User: The target is an XRE-family helix-turn-helix transcriptional regulator from Rhizobium, and the design is a 75-residue minibinder.

Target: MKREIKQPSSIDVRIGEQVRRARMMLGWSQSKLARTIGVSFQQIQKYETGATRLTASRVLSLAEILNVSISFLLQPVRQSDSHVRPDQDPQSGELITAFMTIDDPHVRMKVVELLEAVAVNYIPSTQVDS

Starting binder: PSSLEIHLALFQYQLAVAAEKIKDFSEEDKREFYKLIKKQIIDMAKAGSKGVDEALEISKKELLDFLNAANKRLQ

Predicted starting complex, target first:
Amino acid sequence: MKREIKQPSSIDVRIGEQVRRARMMLGWSQSKLARTIGVSFQQIQKYETGATRLTASRVLSLAEILNVSISFLLQPVRQSDSHVRPDQDPQSGELITAFMTIDDPHVRMKVVELLEAVAVNYIPSTQVDS
Amino acid sequence: PSSLEIHLALFQYQLAVAAEKIKDFSEEDKREFYKLIKKQIIDMAKAGSKGVDEALEISKKELLDFLNAANKRLQ
């Protein structure tokens, strides 16, 4: 079941690399980033190595603090085989259409949290932990 | 970029992660997953700012129960 849970996916590792690159472009240490965003130094190391998956709110904070676009940090997601593309998947397009009807930004972020909670908390039984 | 564009990018990111986690589900269970998510998005939109926190907790439970049941069907 859950043996080696720190097996980073290539997506998580590559997103972490984008965080590291943005930090280094500012000339910041990992300690400075940790203090600025309000997490431990060890948490920054986990983000940059892909050892822990970034929450949506953390991606927003990092982009703002590191002065980069969300697209810069999430670039590896668009290049993944698991990337959802609305023009190639009608069911994903329906979800995006429904999401686009929400005018309230607070409600939009709660919908993002719904998927985040499932994506983080659901462990497929077929996943190999070794 | 507008707040909508930012939130859409985050939504697409989380959806891609979820799609990867369910990649081995039957085609029927994949369809049911997307159908359930769509219903939950609509429910949360209807709940508005005042009701969305409760709707989120209800929706999380429904979704995890569905995912666990779908996963058992693979075995």

How does the binder sit?

Advisor: All three of its helices touch the target. On helix 1, L8 and F11 meet target I96 and F99, while L10 and Y13 reach a patch including target A56, L60 and L74. Helix 2 lies over target L95 and V111. Helix 3 follows target L114, V118 and Y122, with binder D53 forming a salt bridge to target K110.

These structures and every binding change are computed, with no confirmation by measurement. Each mutant is compared with the reference, the best design so far.

User: Is I41M+A45K an improvement or a regression?

Advisor: Neither; it is predicted to perform on par. On helix 2, M41 keeps isoleucine's contacts with target L95, A98 and V111 and adds F99. Binder K45 stays against target I102 and hydrogen-bonds to T101. The extra contacts bring no evident benefit, so the starting design remains the reference.

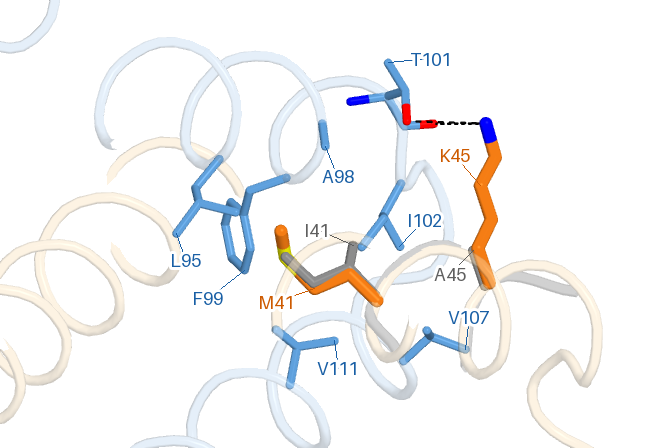
I41M+A45K near target F99, T101 and I102, with old side chains gray, new ones orange and target residues blue. Throughout, dashed lines are the polar contacts of just the one model drawn; only those that persist from model to model count as bonds in the text.

User: Does Q12Y+Y13E make it bind better?

Advisor: No, predicted binding stays about the same. Helix 1 position 13 gives up target I15, L74 and V77 for a hydrogen bond to the backbone of target A56. Binder Y12 leaves target I96 and takes over I15 and L74, so one ring may compensate for the other.

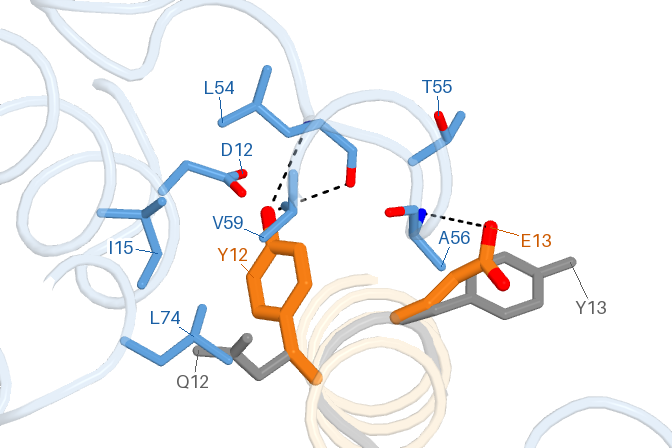
Q12Y+Y13E near target I15, A56 and L74, with the old binder laid onto the new pose.

User: True or false: I6M+L15A boosts affinity.

Advisor: False; computed affinity stays level. On helix 1, M6 keeps target I70 but loses L60. Binder A15 loses target V84 and L95 and only grazes L115, suggesting that leucine's bulk is dispensable in this pairing.

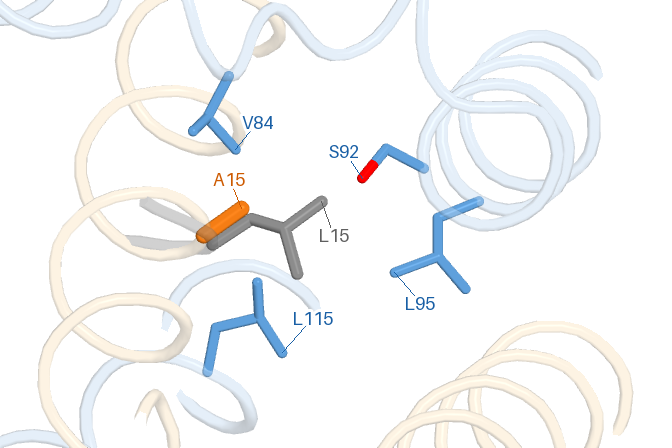
L15A beside target V84, L95 and L115.

User: I need a binder at least as good as the reference. Does I37W+A45T clear that bar?

Advisor: Yes, it is predicted to surpass it, and becomes the reference. Both helix 2 positions keep their partners: target L95 and L115 for W37, and target I102 for T45. Elsewhere, binder Q14 gains target V112 and binder K60 gains target V118, while other contacts disappear. Nothing here clearly explains the gain or credits either substitution.

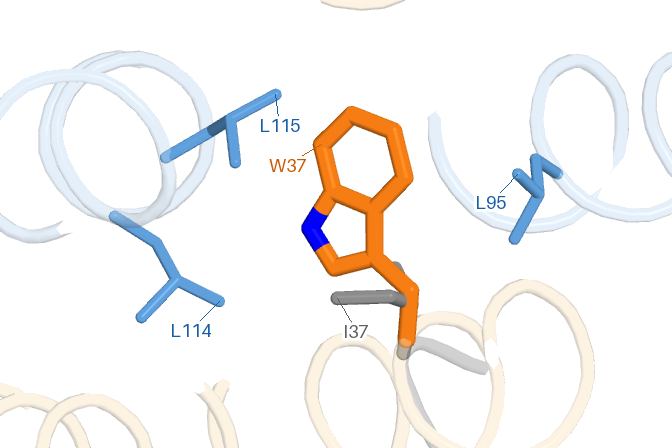
I37W beside target L95, L114 and L115.

User: Before I order L4I+R31I, does it hurt binding?

Advisor: Yes, predicted binding suffers badly. On helix 1, I4 still meets target M100 and R108. On helix 2, I31 loses arginine's backbone hydrogen bond and most of its contact with target Q91. Binder Q14 also loses its hydrogen bond to target E116. These losses may contribute, but the substitutions cannot be judged separately.

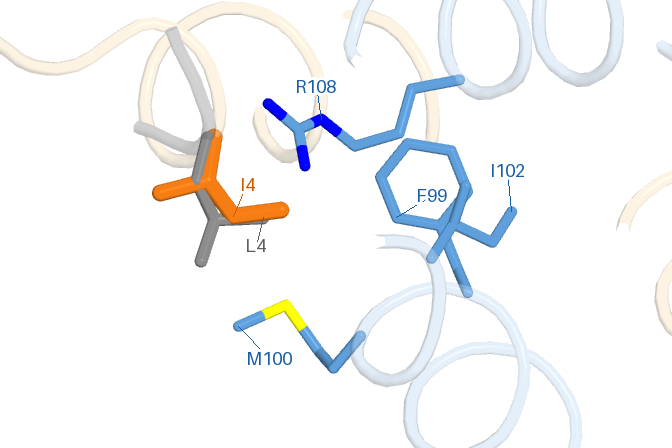
L4I beside target M100 and R108.

User: Is Q12R+A18Y a step forward or back?

Advisor: A predicted step forward, and both helix 1 substitutions enter the reference. Where alanine only brushes target L115, Y18 rests against target L115, V118 and A119 and hydrogen-bonds to that helix's backbone. Binder R12 replaces faint contacts with a salt bridge to target D87. Filling unused space and pairing charges could both help.

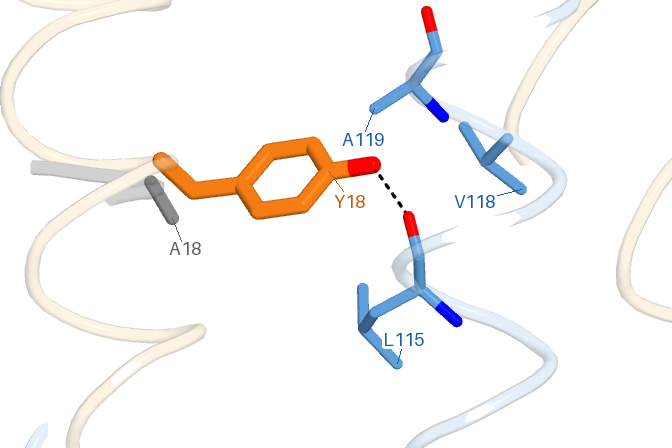
A18Y beside target L115, V118 and A119.

User: Quick question: does L10W+Q40L improve binding?

Advisor: No, it is predicted to bind far worse. On helix 1, W10 keeps target A56 and V112 but trades L60 and M109 for T55, V59 and L74. Binder Y13 loses its hydrogen bond to the backbone of target L54, so the large ring may disturb its surroundings. On helix 2, L40 loses glutamine's slight contact with target L114.

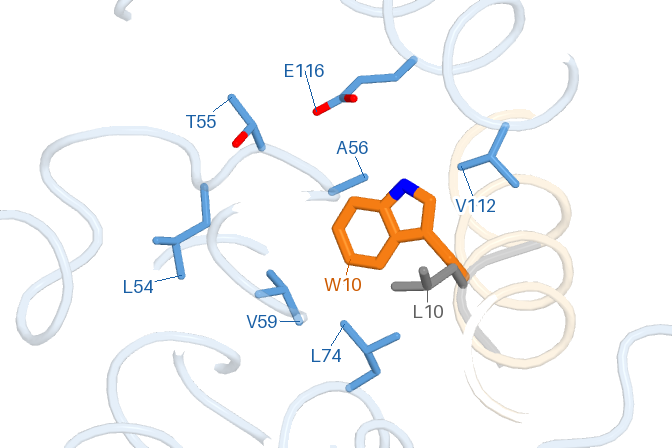
L10W among target A56, V59, L74 and V112.

User: True or false: Y13L+Q40V raises affinity.

Advisor: False; modelled affinity drops sharply. Binder L13 keeps target I15 and V77 but loses L54 and L74, and has no hydroxyl to bond with the target backbone. Binder V40, like glutamine, just skims target L114. Losing the ring with no replacement at position 12 is a plausible cause, though Q40V may share the blame.

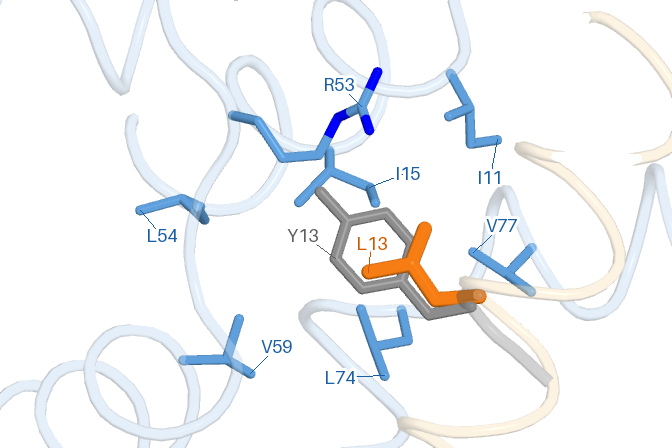
Y13L among target I15, L54, L74 and V77.

User: Is R12E+W37I at least as good as the reference?

Advisor: Yes, it is predicted to be better, and becomes the reference. Binder position 12 switches its salt bridge from target D87 to R78 and also contacts target I96. Position 37 returns to isoleucine, still against target L95 and L115, and binder F11 regains target L115. The new charge pair may suit the site better, or the smaller side chain may ease packing.

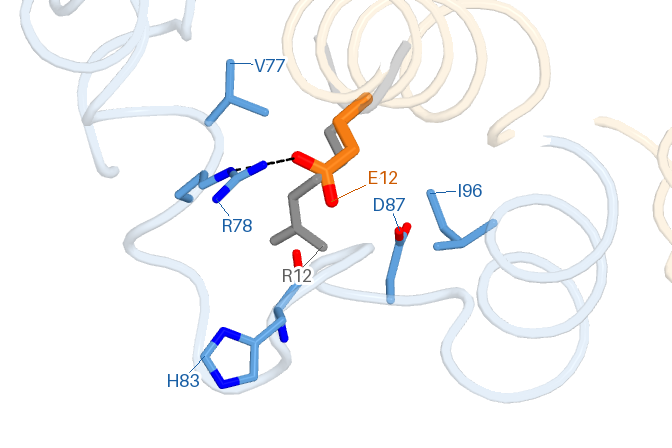
R12E near target R78, D87 and I96.

User: Before E12K+Q14E goes on the order sheet, does it hurt?

Advisor: Yes, computed binding suffers greatly. Binder K12 loses the salt bridge to target R78. Nearby on helix 1, E14 gains one with target R53, but puts a negative charge beside target E116, where glutamine is neutral. The lost pairing and the repulsion could both outweigh that gain.

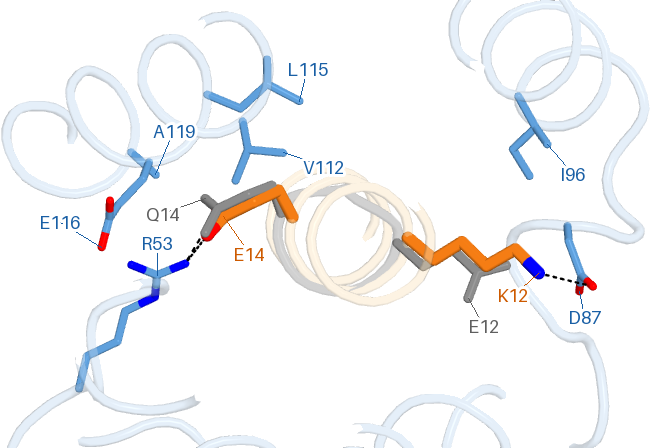
E12K+Q14E near target R53, I96 and E116.

User: Is L63E+N71S an improvement or a regression?

Advisor: A large predicted regression. On helix 3, E63 keeps leucine's contact with target V118 and adds L114, but a carboxylate is probably costly against these nonpolar side chains. The shorter binder S71 retains the hydrogen bond to target Y122 while losing P124 and S125.

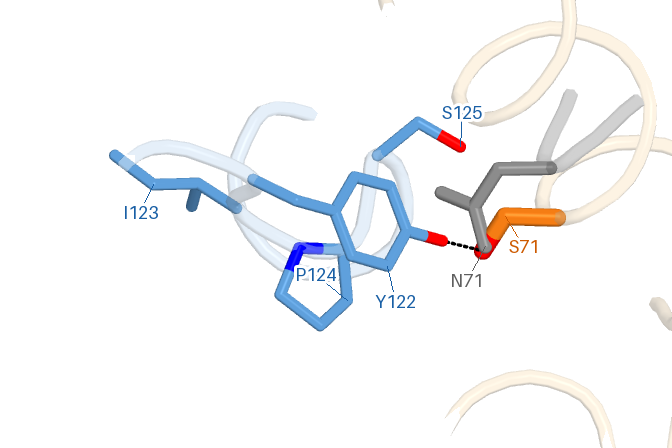
N71S beside target Y122, P124 and S125.

User: Does E12Y+L15E bind the target better?

Advisor: No, it is expected to bind worse. Binder Y12 touches target H83 and I96 but gives up the salt bridge to R78. Binder E15 trades nonpolar contact with target L95 for a hydrogen bond to S92. Since alanine is tolerated at position 15 in another pairing, any cost there may come more from charge than from lost packing.

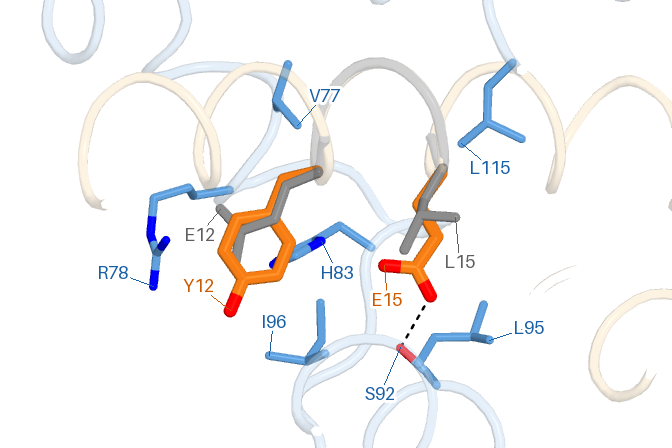
E12Y+L15E near target R78, H83, S92 and L95.

User: True or false: T45A+L56M boosts affinity.

Advisor: False; predicted affinity stays level. Binder A45 sits against target I102, which threonine only grazes. On helix 3, M56 meets target E113 and L114 just as leucine does, as might be expected of a similarly sized nonpolar residue.

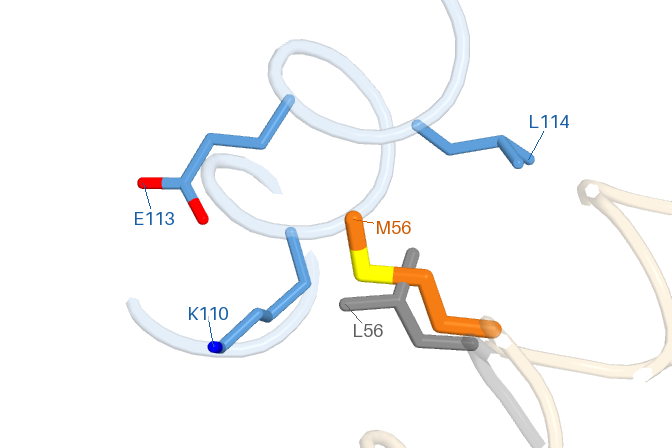
L56M beside target K110, E113 and L114.

User: Does K21I+T45A clear the bar set by the reference?

Advisor: Yes, it matches it in the predictions, without replacing it. On helix 1, I21 keeps target A119 and Y122 and removes a positive charge near target R53. Binder A45 again meets target I102. Relieving that possible repulsion brings no apparent gain.

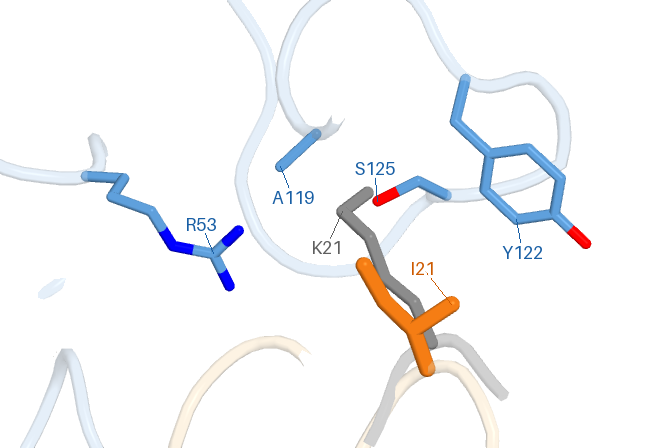
K21I near target R53, A119 and Y122.

User: Before I order A9L+Y34H, does binding suffer?

Advisor: No, the computed effect is essentially neutral. On helix 1, alanine hardly reaches target L74, whereas L9 contacts target I70, S71, L74, V77 and R78. On helix 2, H34 keeps tyrosine's partners, target Q91 and L95. The contacts do not explain why the added packing yields nothing overall.

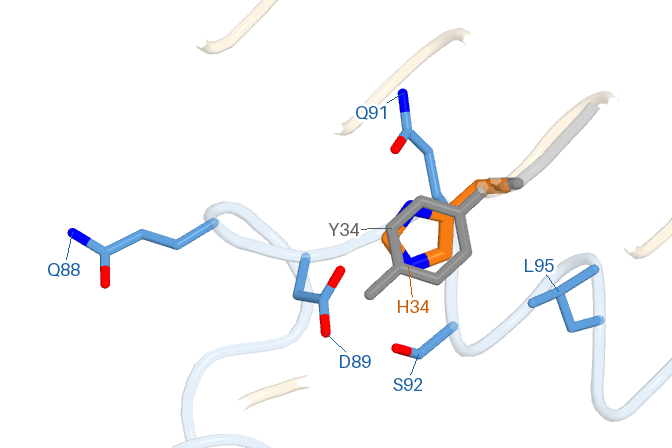
Y34H beside target Q91 and L95.

User: Is I37V+K60A better or worse than the reference?

Advisor: Neither; modelled binding is on par. Binder V37 still reaches target L95 and L115. On helix 3, A60 loses most of lysine's contact with target L114 and V118. Binder M44 picks up target L114, which may compensate.

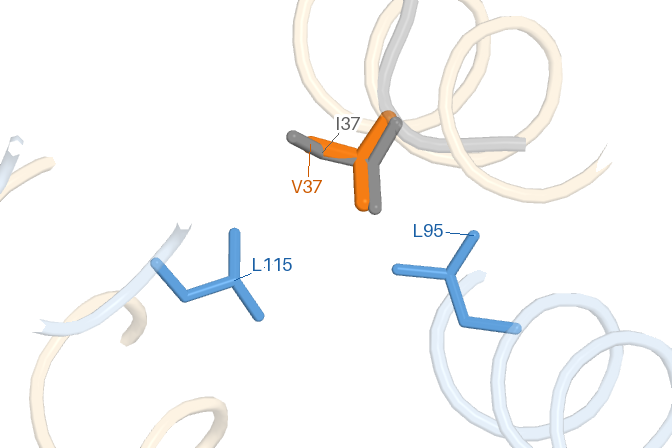
I37V beside target L95 and L115.

User: Quick question: does A19H+Q75Y help?

Advisor: No, predicted binding stays about the same. Helix 1 position 19 makes no lasting target contact with either side chain. At the binder's tail, Y75 exchanges a hydrogen bond to target S125 for contact with T126, apparently an even trade at the interface's edge.

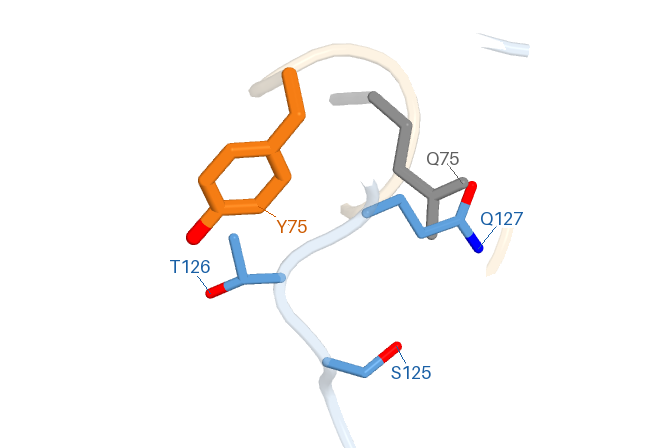
Q75Y beside target S125 and T126.

User: True or false: L4A+F11Y increases affinity.

Advisor: False; expected affinity holds level. Binder A4 loses most of its contact with target R108. Binder Y11 keeps phenylalanine's partners, target L95, I96, F99, V111 and L115, and adds a hydrogen bond to the backbone of target L95. The site seems to accept either ring.

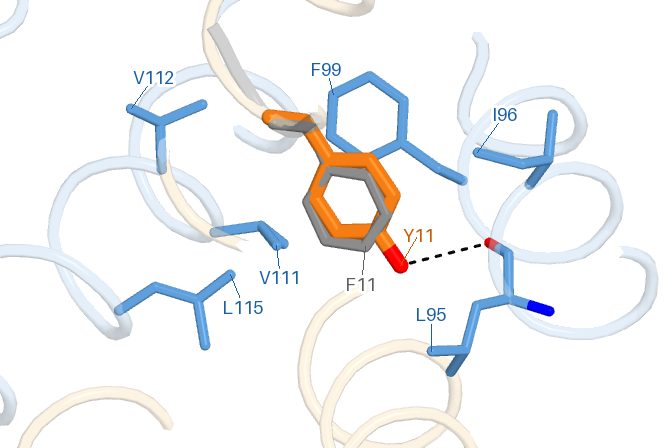
F11Y among target L95, I96, F99, V111 and L115.

User: Does Y18G+R31K at least match the reference?

Advisor: No, it is predicted to fall far short. Binder G18 loses tyrosine's packing and backbone hydrogen bonds with target L115 and A119, and glycine may also destabilize helix 1. Binder K31 keeps target Q91 and adds a hydrogen bond through its own backbone. That makes Y18G the likelier cause, though it is not isolated.

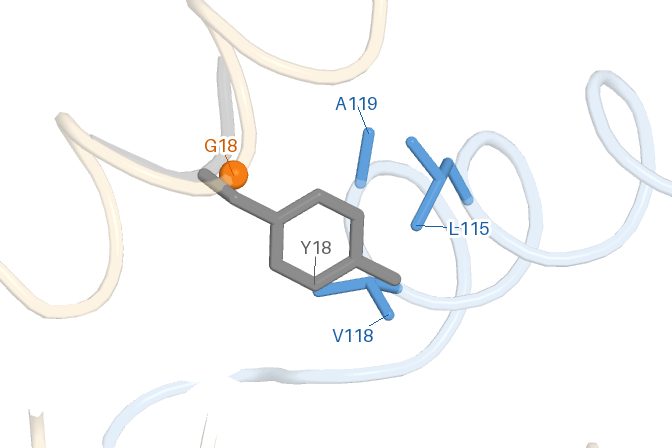
Y18G beside target L115, V118 and A119.

User: Which design comes out best overall?

Advisor: The one carrying Q12E+A18Y+A45T relative to the start, with position 37 back at isoleucine. It is predicted to bind far better than the starting design, and its interface is modelled with confidence.

Best design: PSSLEIHLALFEYQLAVYAEKIKDFSEEDKREFYKLIKKQIIDMTKAGSKGVDEALEISKKELLDFLNAANKRLQ

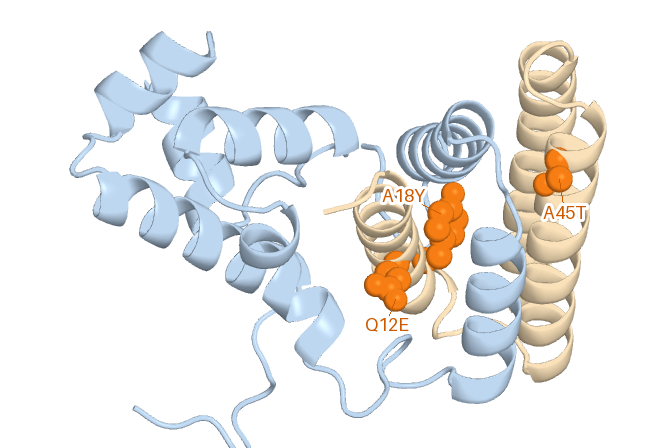
The whole final complex, with the target pale blue, the binder pale orange and the side chains that differ from the start as orange spheres.

User: What does this target want from a binder?

Advisor: The predictions favor a nonpolar core with well-placed polar contacts around it. Helix 1 carries much of the interface, with leucines at 8 and 10 and an aromatic ring at 11. They also favor tyrosines at 13 and 18, which combine packing with hydrogen bonds to the target backbone, glutamate at 12 facing target R78, and neutral glutamine at 14 beside target E116. On the other helices, a modest nonpolar residue suffices at 37, while L63 and N71 cover the target from V118 to S125. Binder positions 9, 21, 34, 41, 45, 56, 60 and 75 appear more forgiving.

The predictions disfavor mutants with tryptophan at 10, leucine at 13, glycine at 18, lysine at 12, serine at 71, or glutamate at 14, 15 or 63. Every mutant that changes binder R31 or Q40 also fares far worse. Because the substitutions come in pairs, these are cautions about combinations, and each residue's own share remains an inference.